The binder covers a patch of helices and loops on the DNA mismatch repair protein MutL from Alphaproteobacteria, a surface that mixes charged side chains with small and hydrophobic ones.

Target sequence: MNNHDPQMRPVIRQLDEAAANRIAAGEVVERPASAVKELVENALDAGAARVDIAIAKGGKALIRVSDDGCGMAAQDLPLALARHATSKIDGSDLLDIRSFGFRGEALPSLGAVGRLSITSRAAGHDGAQIAVTGGRIGPVKPAAGNRGTMVELRDLFFATPARLKFLRSDRAETQAVAEAVRRLAMAEPYVGFTLTDEDEGRVLFRADAEQGELFGALQTRLARVMGRDFIDNALLIDATRDGITLTGFAALPTYSRGAAVAQHLYVNGRPVRDKLLTGALRAGYMDVLASGRHPAAVLFLTCDPHQVDVNVHPAKAEVRFREPGIARGLVVSALRHALAGAGHRASTTVAAAALGGGAS

Starting minibinder, 86 residues: MDEFFRLLDRFAREARDDALFNFALRRVRYFFLSALSGRNPGHAFRAFRRFADRHGDRYSPANQRRLRELLRLFERLLRRRLRRRR

In silico complex, binder last:
Amino acid sequence: MNNHDPQMRPVIRQLDEAAANRIAAGEVVERPASAVKELVENALDAGAARVDIAIAKGGKALIRVSDDGCGMAAQDLPLALARHATSKIDGSDLLDIRSFGFRGEALPSLGAVGRLSITSRAAGHDGAQIAVTGGRIGPVKPAAGNRGTMVELRDLFFATPARLKFLRSDRAETQAVAEAVRRLAMAEPYVGFTLTDEDEGRVLFRADAEQGELFGALQTRLARVMGRDFIDNALLIDATRDGITLTGFAALPTYSRGAAVAQHLYVNGRPVRDKLLTGALRAGYMDVLASGRHPAAVLFLTCDPHQVDVNVHPAKAEVRFREPGIARGLVVSALRHALAGAGHRASTTVAAAALGGGAS
Amino acid sequence: MDEFFRLLDRFAREARDDALFNFALRRVRYFFLSALSGRNPGHAFRAFRRFADRHGDRYSPANQRRLRELLRLFERLLRRRLRRRR
């Protein structure tokens, strides 16, 4: 009796996991841009210095993300698809890597709602490929390739046609993908990015990897993404309190926007849309912005990962701080300090010019 | 630098039955080797921190402590190497 082969596992168990994965994916993957974001973040987690993204039909037909990071050996490919791993080992680890996806892991969720393939090669190992279609994990196969990983997601929502129907136009989804890539690129000045629209053979976004010290590299990257006029009108933020550090660039009030479209906030390198931090940004500008104006800023909050939970609501990119008052207070005080300094210098310059007629 | 590889190998043996954590250790080895190449050691360390931040809660408390110990040693050795080049 030779029925201990993992391929002889009950079909009911695999179907139950696929259904659970589709439910979880509905809570995490809303649109092509969400998928691109997660795949690019996986490339960054692999230590990539270069990430190449290609899409077709706004990402509905194709999303491809290639990186030059560490890659994976064949034995590691099924582990990359694990939603929840236990450290408890009972001799069936490969059979237990398929878990229910409620932890924000992207790859299992994407394999549930599209045709996913992963081609990867780690140094010292042969290249390998695995495919996931509608939550069903296929076998690991040999594949050729350079060090790194290529992930392809095709036919997004093919198994859930109602969700495909609610996506916006190909152009609107393409624009959302480009915005997601730009936001990730701002946090990673030492990583090169290229986004290509395969339908037209067009490069939608390119930013070369920067070199040098961090603030200079970040400034150059932000000039590429946000525009030189943002950098020319921005104050450097660099403040630390109670083990939490805030860095980045905050524009002078005269560079305000008519809508909240230039507010980019990051926690430990991850883009967030968090009410606490957005409110803190607004509070820092409260006394210096006219009604209906919104600040422009790119701010990076760095803290001990145990002080923040970044998986509260993956689709909304919200976080939960252990000490929210400290995080908020740092943002508000750092902004007020920087803005007060800028206002003082401008006031002094104007007064000197009025009195002396020559101070610039 | 042999110190980091010795610690890494010890943790791999101690946790040899934890396939997910041993996958993590192979990636940590890559980050350290990348830092030793000298092209961008700061990037390699930031990649390790990013990985640990995004995936660290997937591991047992013992393996989370091992990961933090590796991170501290990596940073210490990197700082020491950069000072010697001045």

All structures and binding outcomes here are computed, and none has been tested experimentally. Each design edits the reference, meaning the best binder so far, and is compared with it. The starting minibinder is the first reference.

## Design 1

Problem: Does R50->K + R58->K leave the target bound more firmly than the reference does?

Solution: No, far less firmly, by prediction. In binder helix 3, R50 forms salt bridges with target E41, D45 and E188, and R58 with target E105. The lysines keep only the E188 bridge, and the pose shifts. Charge alone seems insufficient, perhaps because arginine's broad tip can engage more partners.

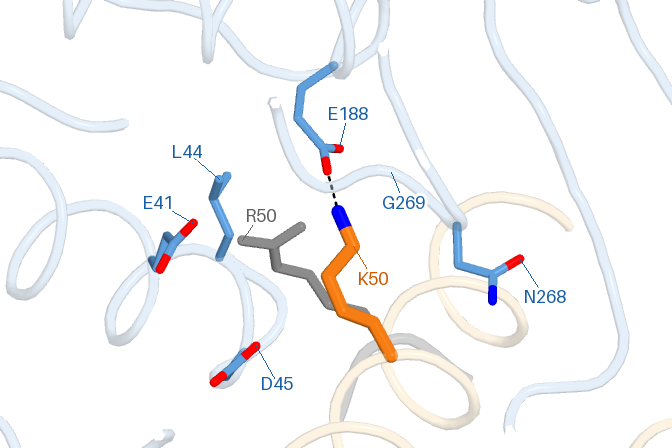
R50->K near target E41, D45 and E188, with the old side chain gray, the new one orange and target residues blue. Only one of the repeated predictions is pictured each time, with dashes for its possible hydrogen bonds; some don't hold up in repeat predictions, and the text doesn't count them.

## Design 2

Problem: How would you rate R54->F + R58->E for binding?

Solution: Very harmful, most likely. In helix 3, R54 normally pairs with target E41 and D45 and hydrogen-bonds to N42. The variant cannot be placed reliably. Phenylalanine cannot supply those bonds, and binder E58 may repel target E105.

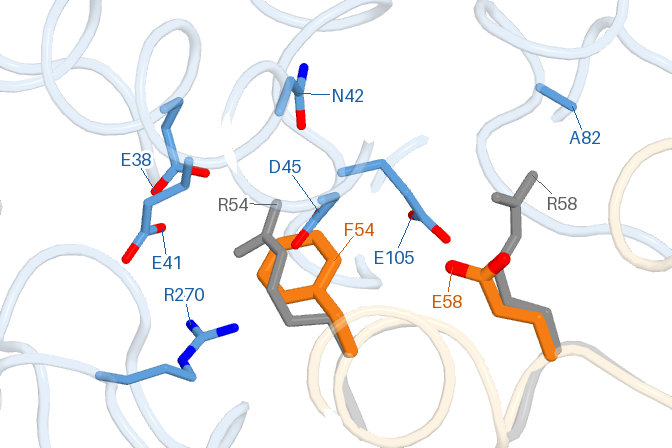
R54->F + R58->E laid onto the reference pose, near target E41, D45 and E105.

## Design 3

Problem: What happens to binding with F31->S + R50->F?

Solution: It likely goes down. Serine loses the packing of F31, in binder helix 2, against target A46. The binder adopts a different pose, with F50 against target G47, G69, C70 and R147 instead of the acidic cluster. Either loss could be responsible.

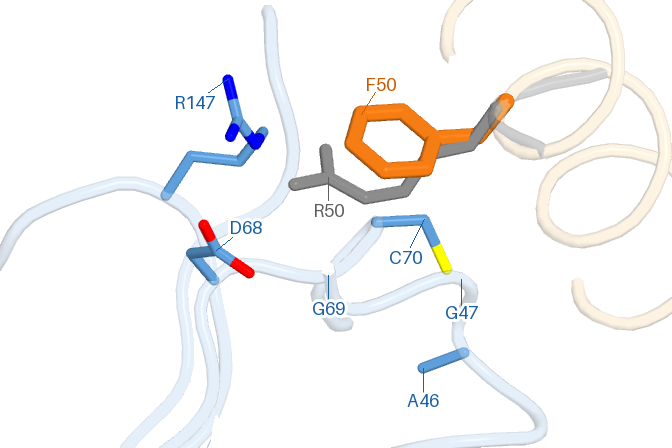
R50->F with the old binder laid onto the new pose, near target G47, C70 and R147.

## Design 4

Problem: Would R54->Q + R58->V hold the target more firmly?

Solution: No, the predicted hold is far weaker, and no dependable pose emerges. Both edits remove positive charges that face target acids. Glutamine can still hydrogen-bond, but that apparently cannot make up for the missing salt bridges.

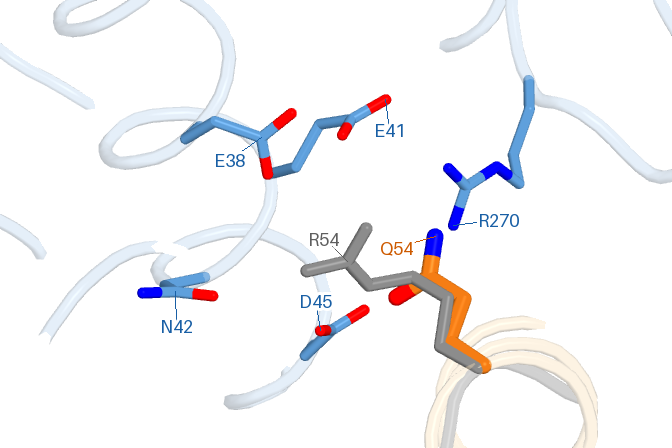
R54->Q laid onto the reference pose, near target E41, N42 and D45.

## Design 5

Problem: How does R27->Q + R50->D rate?

Solution: Most likely very damaging. In the reference, R27 of helix 2 rests against target A46 and C70. The variant's placement is uncertain, but aspartate at binder position 50 would face three acids, so repulsion is plausible.

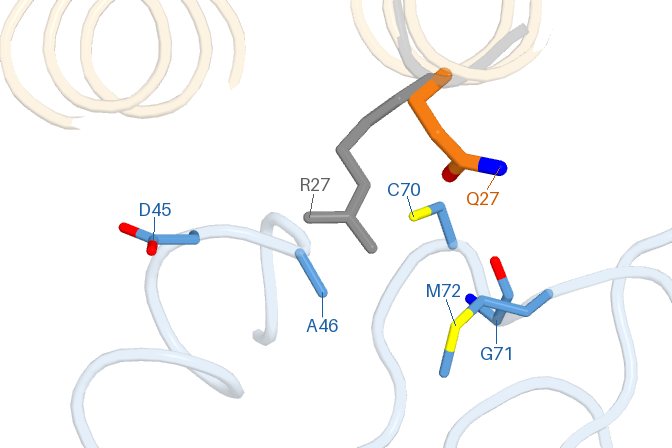
R27->Q laid onto the reference pose, near target A46 and C70.

## Design 6

Problem: What does D17->M + R50->S do to binding?

Solution: It likely falls sharply. Binder loop residue D17 has no stable contact to lose, whereas serine is too short and uncharged to replace R50's bridges. That points to position 50, though without a reliable pose or a single edit this remains an inference.

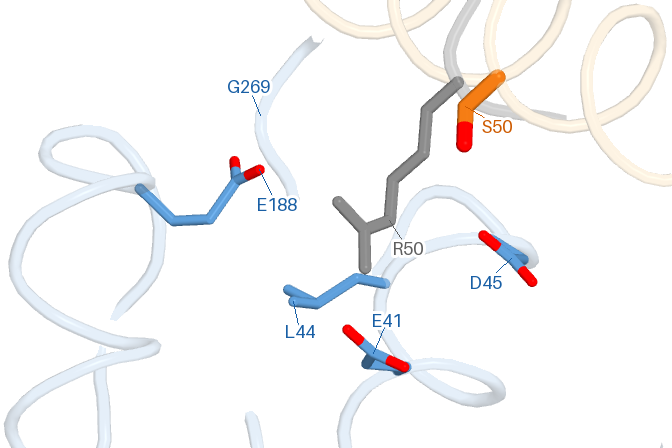
R50->S laid onto the reference pose, near target E41, D45 and E188.

## Design 7

Problem: Is the target held more tightly after R46->S + N63->V?

Solution: No, less tightly, as modelled. Serine gives up the packing of helix 3's R46 against target Y190, while position 63 in helix 4 makes no lasting contact either way. The shifted pose adds a hydrogen bond from binder Q64 to target H306, apparently too little compensation.

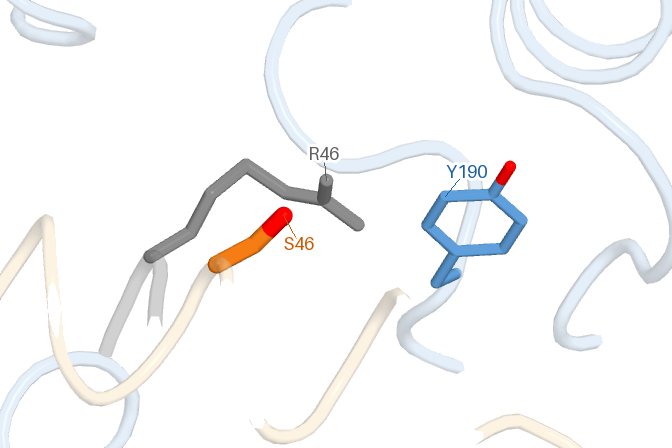
R46->S beside target Y190.

## Design 8

Problem: How would you judge D17->W + R26->H?

Solution: Very harmful, in all likelihood. R26 in helix 2 forms a salt bridge with target D76, which the shorter, mostly neutral histidine would struggle to keep. No trustworthy pose results, and the bulky tryptophan in the binder loop may also contribute.

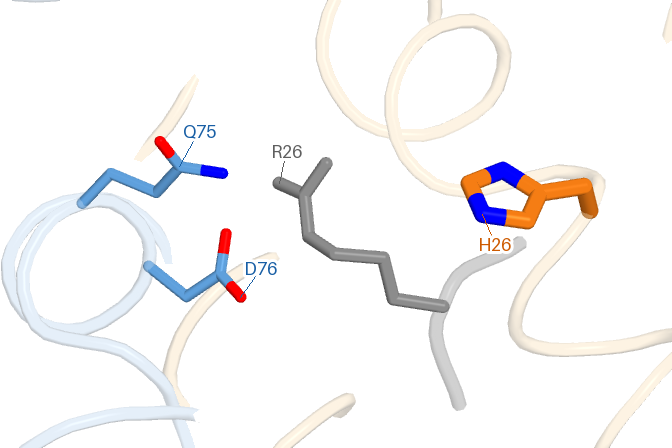
R26->H laid onto the reference pose, near target Q75 and D76.

## Design 9

Problem: How does binding respond to R27->M + R68->Q?

Solution: It likely drops. Binder M27 keeps target C70 but loses A46, and Q68 in helix 4 gives up a glancing contact with target H306. As the pose shifts, binder F23 leaves target L79 and binder R58 leaves target E105, so the cost may be spread out.

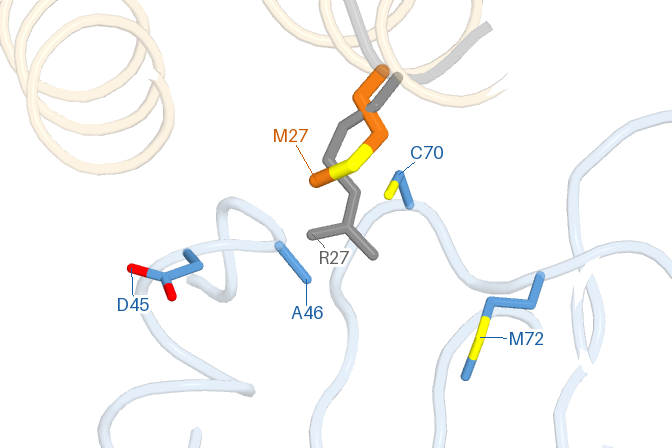
R27->M near target A46 and C70.

## Design 10

Problem: Does A19->P + F31->Q give a firmer grip?

Solution: No, a looser one is predicted. Position 19 in helix 2 only grazes target L79, before and after. Binder Q31 trades packing for hydrogen bonds to the backbone of target D45 and A46, and the shifted pose adds contacts elsewhere. Those gains do not explain the decline; losing the aromatic ring or introducing proline might.

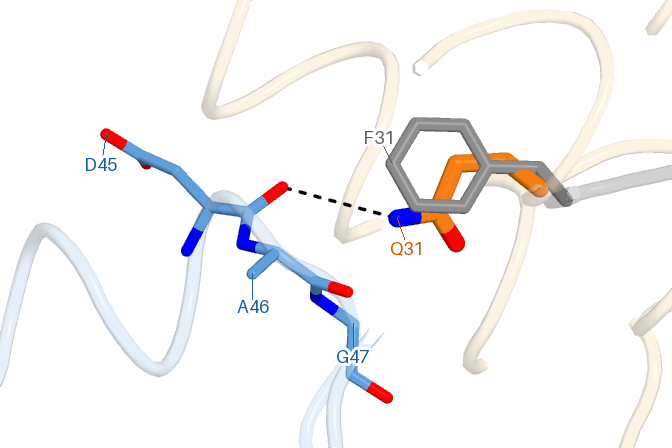
F31->Q near target D45, A46 and G47.

## Design 11

Problem: What is your verdict on D18->T + R50->Y?

Solution: Severely harmful, most likely. In the reference, loop residue D18 lies against target S87; the variant has no credible placement. Tyrosine offers size and a hydroxyl, but presumably misses the positive charge that suits the target's acidic cluster.

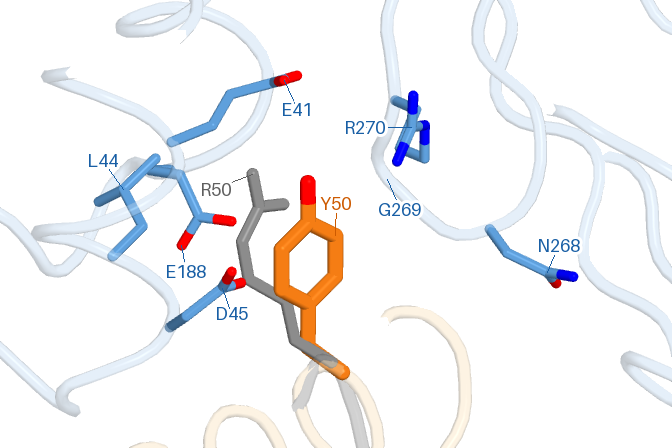
R50->Y laid onto the reference pose, near target E41, D45 and E188.

## Design 12

Problem: What happens to binding with Y30->F + D53->Y?

Solution: It likely goes up, and both edits enter the new reference. F30 in helix 2 keeps target G69, C70 and R147 and adds G47. Y53 in helix 3 keeps target P305 and reaches N268 and C303. The pose shifts, pairing binder D57 with target R103 and breaking binder H43's hydrogen bond to the target A48 backbone. Broader aromatic packing may explain the gain, though neither edit can be credited alone.

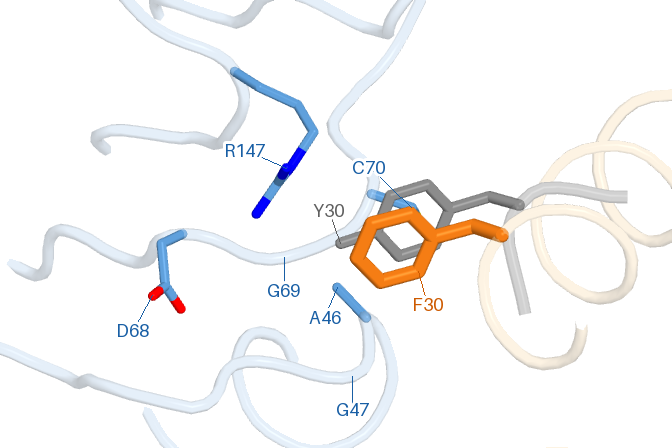
Y30->F near target G47, G69, C70 and R147.

## Design 13

Problem: Does G42->E + D57->F bind the target more firmly than this reference?

Solution: Yes, more firmly by prediction, and this design becomes the reference. In helix 3, E42 lies against target Y190, where glycine has no stable contact. Binder F57 exchanges the bridge to target R103 for packing on F100 and G101, a reasonable setting for a nonpolar ring. Binder H43 and R46 also gain hydrogen bonds to the backbones of target A48 and A187, so the benefit may be shared.

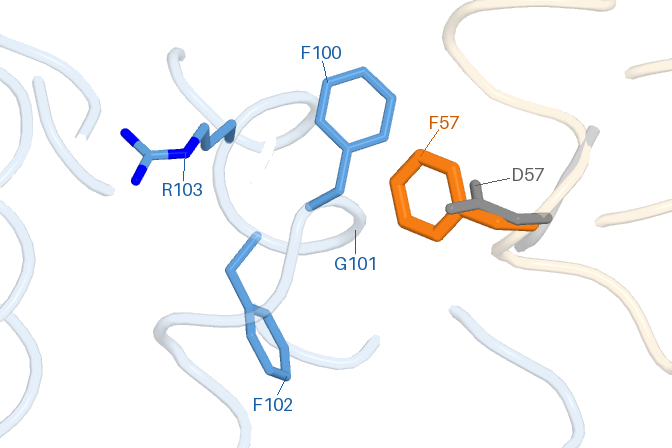
D57->F near target F100, G101 and R103.

## Design 14

Problem: How would you rate R27->M + R49->Q?

Solution: Harmful, most likely. Binder R27 now touches target D45, A46 and C70, and methionine loses D45. Q49 in helix 3 drops a faint contact with target T302, and the shifted pose costs binder R50 its bridge to target E41. Together with design 9, this suggests that arginine suits position 27.

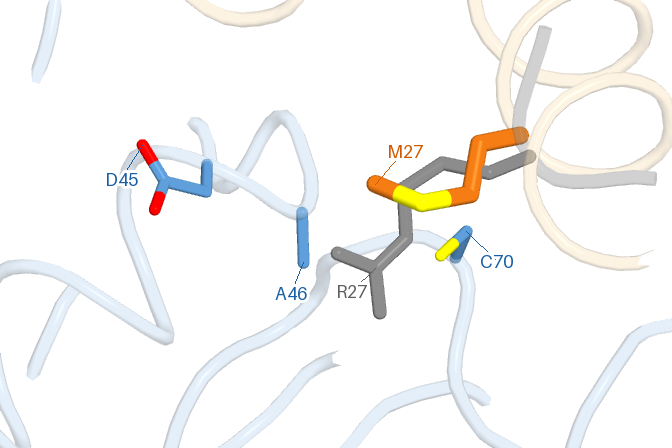
R27->M near target D45, A46 and C70.

## Design 15

Problem: Where does binding go with A47->S + F57->T?

Solution: It likely stays about level, so the reference stands. Position 47 in helix 3 skims target G47 either way. Binder T57 leaves target F100 and G101 for H306, suggesting that this position can find other partners.

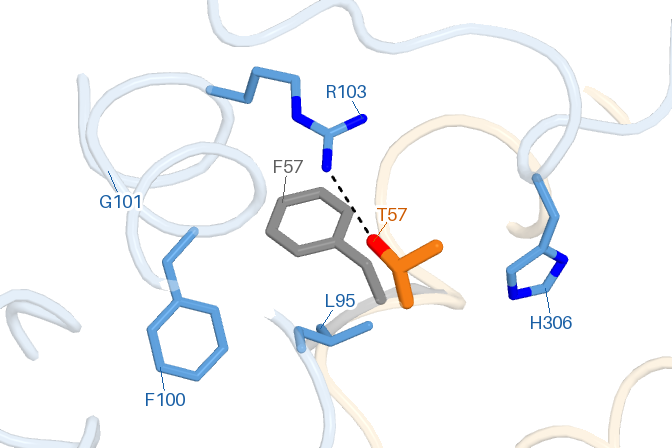
F57->T near target F100, G101 and H306.

## Design 16

Problem: Is the target bound more firmly with N40->Q + E42->N?

Solution: No, about as firmly in the prediction, and the edits are not kept. Binder loop position 40 contacts target Y190 with either side chain. Binder N42 retains packing on Y190 and adds hydrogen bonds to it and the target G212 backbone. Such bonds may merely replace bonds to water.

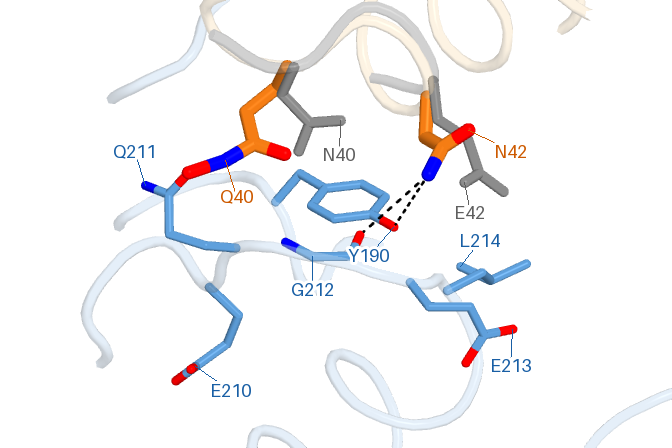
N40->Q + E42->N near target Y190 and G212.

## The final design

Design 13 is the best overall. It carries Y30->F + G42->E + D53->Y + D57->F and is predicted to bind far better than the start.

Final sequence: MDEFFRLLDRFAREARDDALFNFALRRVRFFFLSALSGRNPEHAFRAFRRFAYRHGFRYSPANQRRLRELLRLFERLLRRRLRRRR

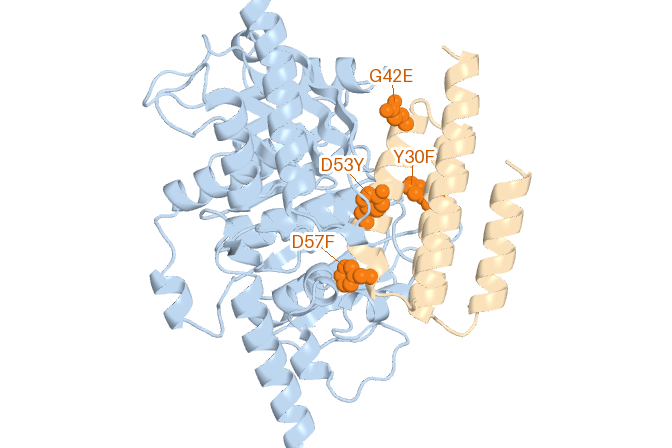
The final complex, with the target pale blue, the binder pale orange and side chains that differ from the start as orange spheres.

The predictions favor arginines facing the target's acids: binder R50 at E41, D45 and E188, binder R54 at E41 and D45, and binder R26 at D76. Binder R27 and R46 also appear useful, laying long side chains against target C70 and Y190, respectively.

Around these, the predictions favor aromatic packing: binder F30 and F31 over the small target residues near C70 and A46, and binder Y53 at target P305. Binder positions 42 and 57 seem more tolerant, accepting asparagine and threonine, respectively.

Because the edits come in pairs, these preferences are inferences. They argue against shortening, neutralizing or reversing the charge of the central arginines, even swapping in lysine, and against trading binder F31 for a polar side chain.